A tryptophan on a short helix marked the site studied on the DUF72 domain-containing protein from a Gammaproteobacteria bacterium. It followed a loop rich in proline and aspartate, and a 73-residue minibinder approached it with its first and third helices. All structures and outcomes described here were computed, and none was checked by experiment.

Target sequence: MAGLVTVAGRLVIGARGWDHPQWAGSFFPDDLPEDWRLTYYSNEFSGVLVPVSLWRVADAKSVRAWKEAVAEEFLFYLEFGTAEDYRHVERTRQSLHPHFGGLVPPGPNIMHANEPWDLRKLGQRLTQLAGETGGAAEFAPGFFLAGYPPDIARLREVRLLTDLLML

Starting binder: DLEKQLRFIRVVIKKLEKENTPLAKELISDLESLYSDIEDFIEETGSSDDEEMYRYFVKKVIRLLKDYENKKR

In the starting model, the target's W36 was surrounded by binder residues V12, K15 and L16 from helix 1 and L65, Y68 and E69 from helix 3. Helix 1 also laid F8 against the target's T39, Y40 and N43, while helix 3 followed the target loop from P29 to P33. Every swap below was made in the binder.

The first trial, R7T in helix 1, improved the modelled interface. The arginine had only grazed the target's N43, whereas threonine formed a hydrogen bond with it. A short side chain has little freedom to lose on binding, which may have favored the hydroxyl here. The swap was kept.

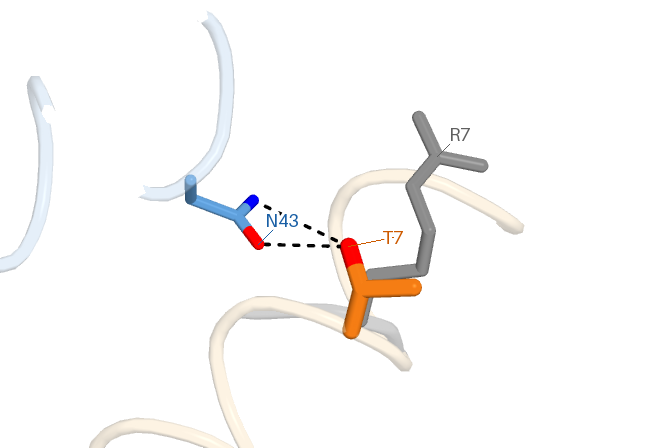
R7T beside target N43, with the old side chain in gray, the new one in orange and the target in blue. In every panel, a dashed line is a polar contact in that particular model; some don't hold up in repeat predictions, and the text doesn't count them.

V58A/E69R, both in helix 3, was predicted to be very harmful. V58 had rested on the target's P29, and E69 had hydrogen-bonded to W36. Alanine offers less surface, and an arginine side chain cannot accept a hydrogen bond from the indole NH. Either might have mattered, but the variant could not be placed reliably on the target.

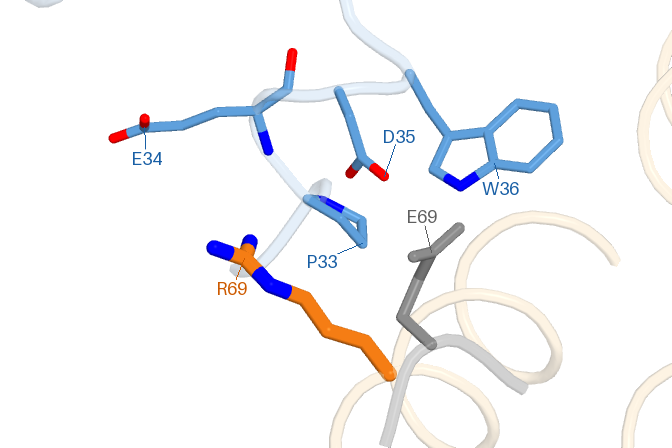
E69R with target residues P33, E34, D35 and W36.

With L16V in helix 1, the modelled interface deteriorated sharply. Valine still touched the target's W36, but the bond from binder T7 to N43 disappeared. Being shorter, β-branched and less suited to a helix than leucine, valine may have altered how helix 1 was seated.

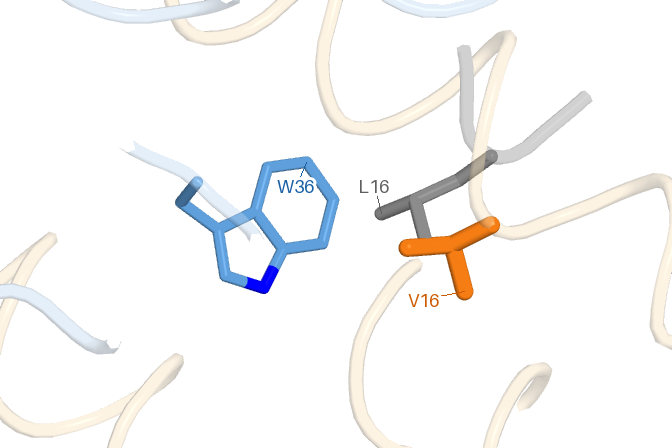
L16V next to target W36.

L16M/Y54L, spanning both helices, was predicted to be harmful. Methionine stayed against the target's W36, while position 54 gave up its faint contact with Y40. Along helix 1, T7 and K15 lost their hydrogen bonds to the target and K18 left E68, although neither swap could be singled out as the cause.

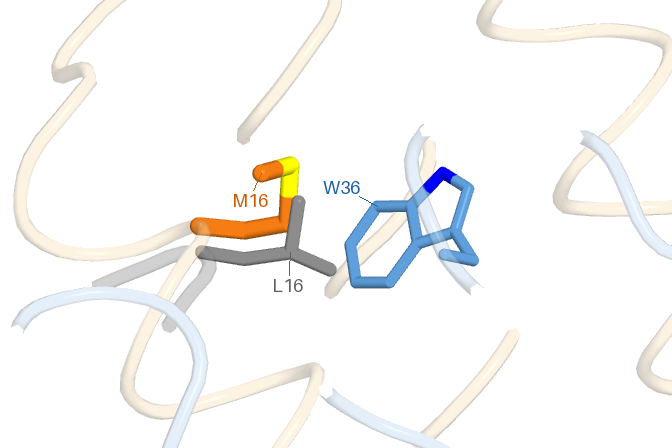
L16M next to target W36.

The next trial, K15Q/I62L, made the modelled interface much worse. K15 had bonded to the backbone of the target's D35 and lain against W36 and A69, and I62 in helix 3 had fitted against P29, D31 and L32. No dependable binding geometry emerged to show what replaced these contacts.

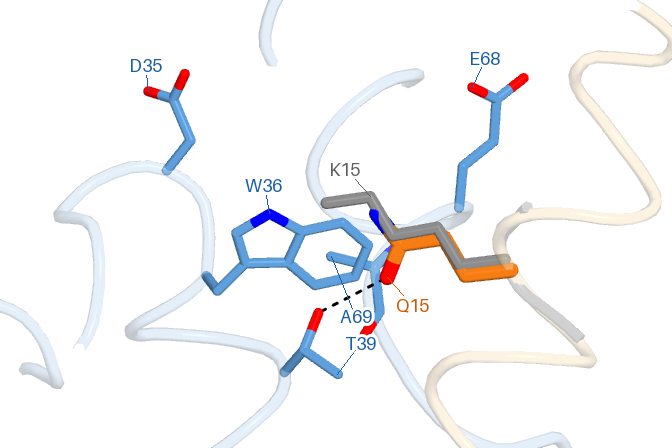
K15Q with target residues D35, W36, T39, E68 and A69.

Y54W in helix 3 was predicted to do harm. The larger ring merely brushed the target's Y40, as tyrosine had, so the contacts did not explain the decline.

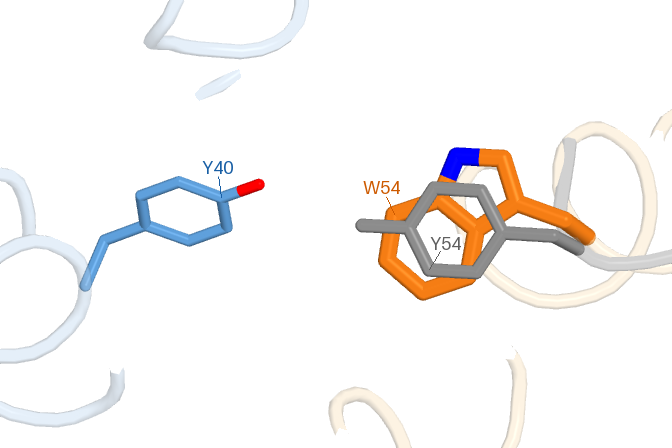
Y54W near target Y40.

When K15Q was tried alone, the modelled interface deteriorated, though less than with K15Q/I62L. Glutamine stayed against the target's W36 and A69 and exchanged the bond to D35 for bonds to T39 and the A69 backbone, while binder T7 lost its bond to N43. New hydrogen bonds thus did not guarantee a gain. The comparison also suggested that I62L had added to the earlier damage.

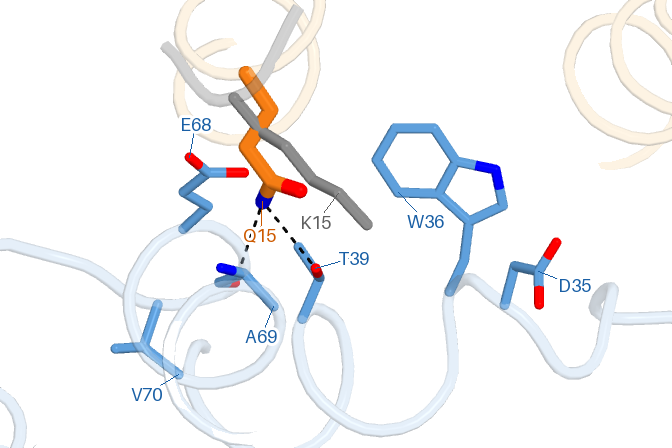
K15Q with target residues D35, W36, T39, E68, A69 and V70.

T7I/K18R, at opposite ends of helix 1, was harmful in the prediction. Arginine added a salt bridge to the target's E68, but isoleucine, lacking a hydroxyl, could not bond to N43, and binder K66 came away from P33. These losses plausibly outweighed the new charge pair.

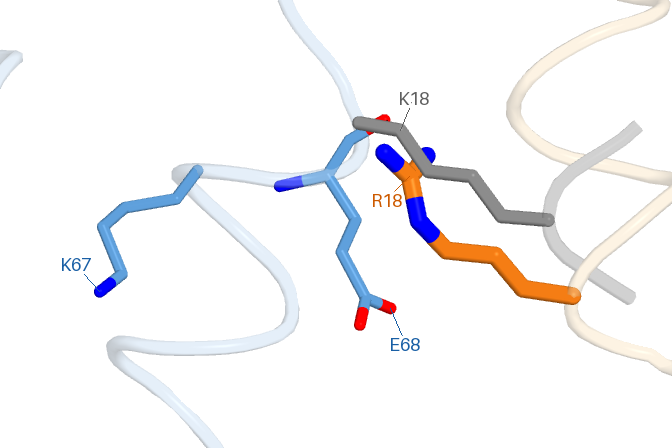
K18R beside target K67 and E68.

V12I/L65I brought a large deterioration of the modelled interface. Both residues, one on each helix, still met the target's W36, and I65 still met P33. Elsewhere, binder K4, T7 and F8 lost their hydrogen bonds to N43, Y54 bonded to it instead, and V11 reached the target's V70 and A71. Modest changes of shape around the tryptophan appeared to have shifted the binder.

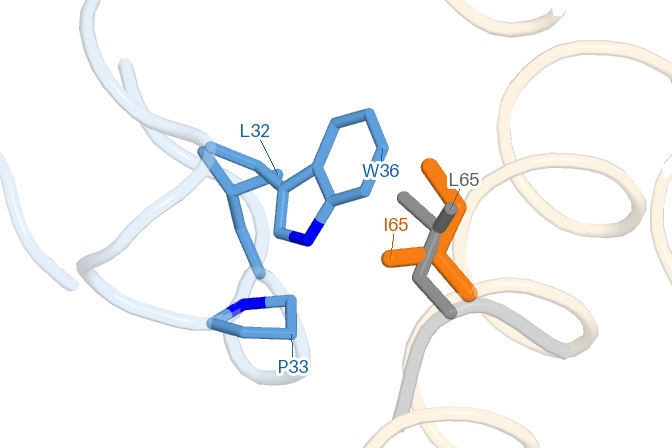
L65I with target residues L32, P33 and W36.

K18G/Y54F was predicted to be harmful. Neither new residue held a lasting contact, so the packing against the target's E68 and the light touch on Y40 were gone, along with the contact between binder K66 and P33. Glycine may also have loosened the end of helix 1. The best design so far still carried only R7T.

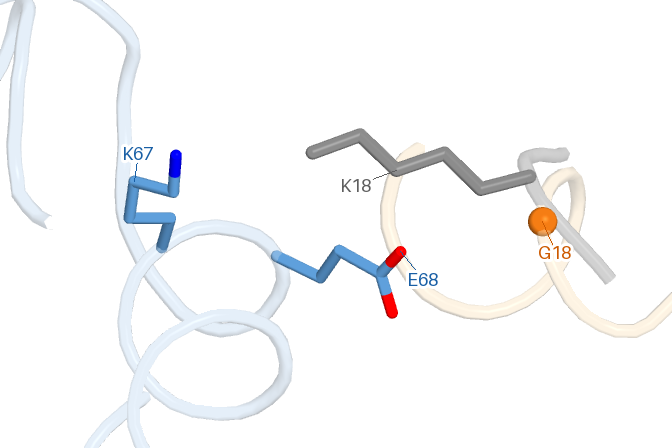
K18G beside target K67 and E68.

With V12A/K15R in helix 1, the modelled interface improved. Alanine remained in contact with the target's W36, and arginine preserved the lysine's contacts while also lying against T39 and hydrogen-bonding to it. The gain could have come from more room beside the tryptophan, from the reach of the guanidinium group, or from both. The two swaps were carried forward together.

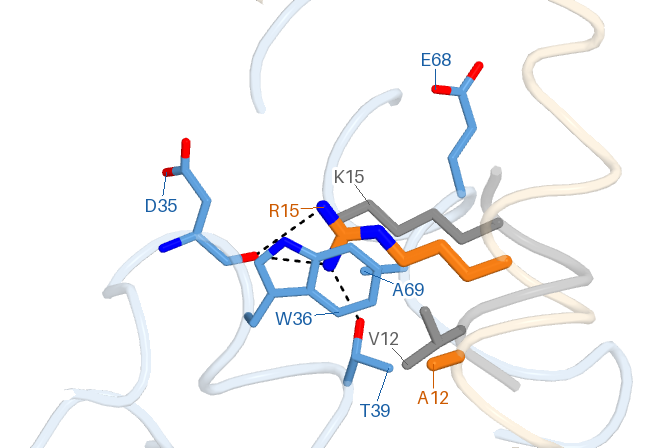
V12A/K15R with target residues D35, W36, T39, E68 and A69.

L16Q/E69I was predicted to be severely harmful. Glutamine put a polar amide against the target's W36, while isoleucine touched only P33, giving up both the packing and the hydrogen bond that E69 had made with the indole. The salt bridge from binder K4 to E44, the T7 bond to N43 and the R15 packing against T39 also vanished. Disturbing W36 from both helices probably unsettled the wider interface.

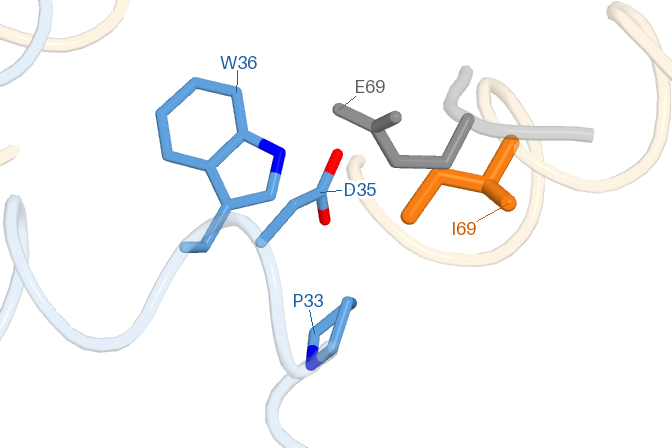
E69I with target residues P33, D35 and W36.

T7H left the modelled interface about as good as before. Histidine retained the hydrogen bond to the target's N43 and added some packing against it, consistent with polar bonding mattering more here than a particular shape. Threonine stayed in place.

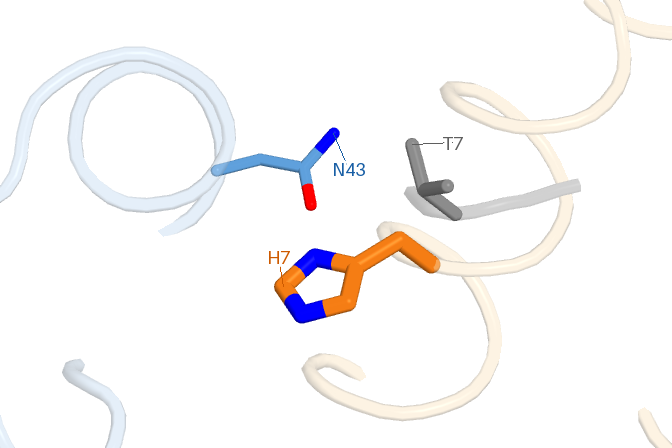
T7H beside target N43.

V11L, in the middle of helix 1, was predicted to be helpful. In the best design so far, valine had only skimmed the target's T39, S42 and N43; leucine settled against T39, N43 and A71. Its extra length seemed to fill a space that valine could not, outweighing the loss of R15 packing against T39 and of a bond from binder K18 to the E68 backbone. The swap was adopted.

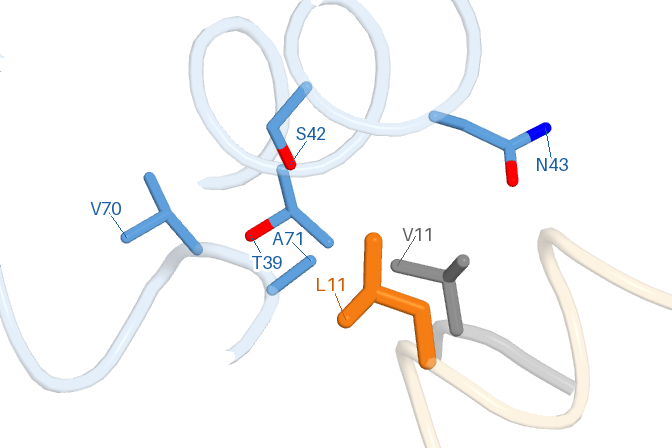
V11L with target residues T39, S42, N43, V70 and A71.

K18R/E69Q was predicted to be harmless but offered no advantage, and it was not kept. R18 bonded to the backbone of the target's E68. Glutamine preserved the packing and the hydrogen bond to W36 while removing a negative charge near the target's D35, which now formed a salt bridge with binder R15. Position 69 therefore seemed to need a hydrogen-bond acceptor more than a charge.

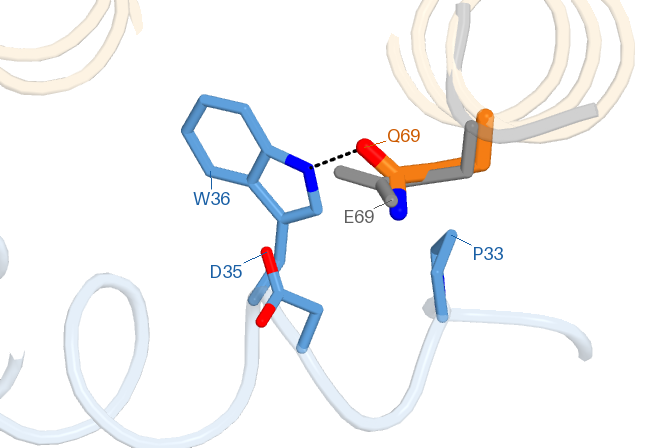
E69Q with target residues P33, D35 and W36.

R15V made no appreciable difference to the predicted quality of the interface. Valine lost the bonds to the target's D35 and T39 but still lay against W36 and A69, and binder K18 regained its bond to the E68 backbone. In this background, nonpolar contact apparently sufficed at position 15, so lost charge alone was a doubtful explanation for the earlier K15Q result. Arginine was retained.

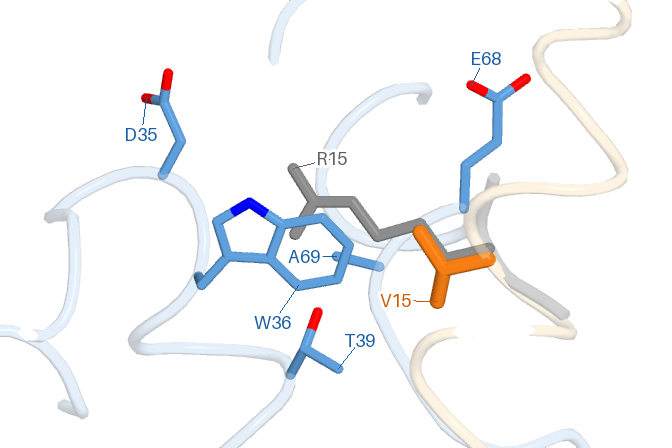
R15V with target residues D35, W36, T39, E68 and A69.

K4S/I62V was neutral in the prediction and was not carried forward. Near the start of helix 1, serine maintained the backbone hydrogen bond with the target's N43, and V62 met P29, D31 and L32 as isoleucine had. Valine shares isoleucine's β-branch and leucine does not, which might explain why the loop seemed less tolerant of I62L.

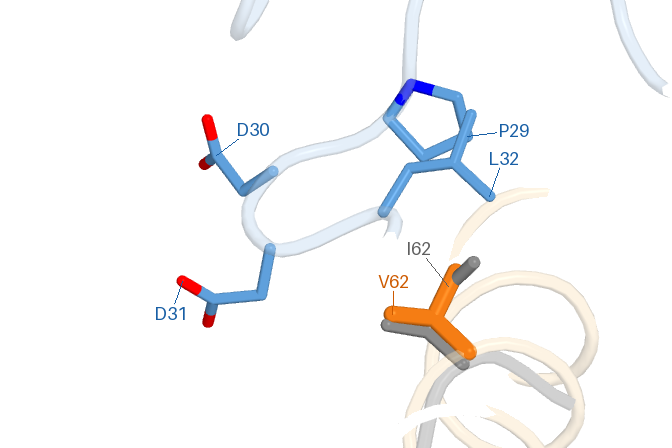
I62V with target residues P29, D30, D31 and L32.

The best design overall was R7T/V11L/A12-containing and carried R15, or in full R7T/V11L/V12A/K15R. Its interface was modelled with confidence and was predicted to be far better than that of the starting binder.

Final binder: DLEKQLTFIRLAIKRLEKENTPLAKELISDLESLYSDIEDFIEETGSSDDEEMYRYFVKKVIRLLKDYENKKR

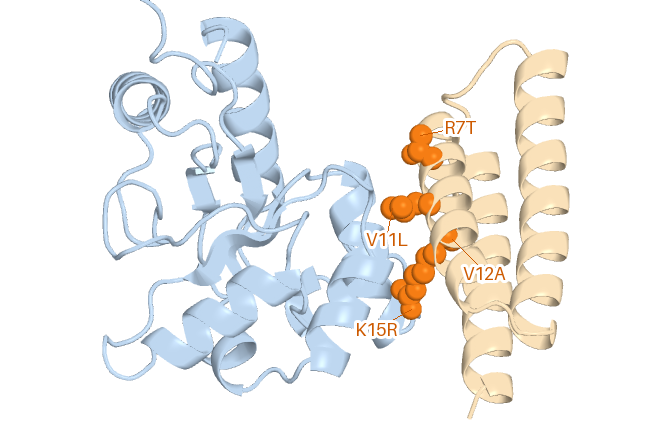
The final complex, with the target in pale blue, the binder in pale orange and the side chains changed by R7T/V11L/V12A/K15R as orange spheres.

Taken together, the predictions favored a binder that enclosed the target's W36 with closely fitted nonpolar side chains: leucine at binder positions 16 and 65, and alanine at 12, although alanine was tested only alongside K15R. They also favored an acceptor for the indole NH at position 69, either glutamate or glutamine, and a residue at 15 that offered nonpolar surface to W36 and A69, with arginine and valine serving about equally. Around the target's T39 and N43, the preferred arrangement was threonine or histidine at 7 and leucine at 11, beside F8, which was never varied. Against the target loop, isoleucine or valine suited position 62.

The models disfavored valine at 16, glutamine at 15 and every variant that replaced Y54, despite its sparse contact. Paired swaps that placed isoleucine at 12 and 65, or removed the acceptor at 69, were among the most damaging. An extra salt bridge or hydrogen bond did not by itself predict a better binder, and every variant that lost the bond from position 7 to the target's N43 was predicted to be worse.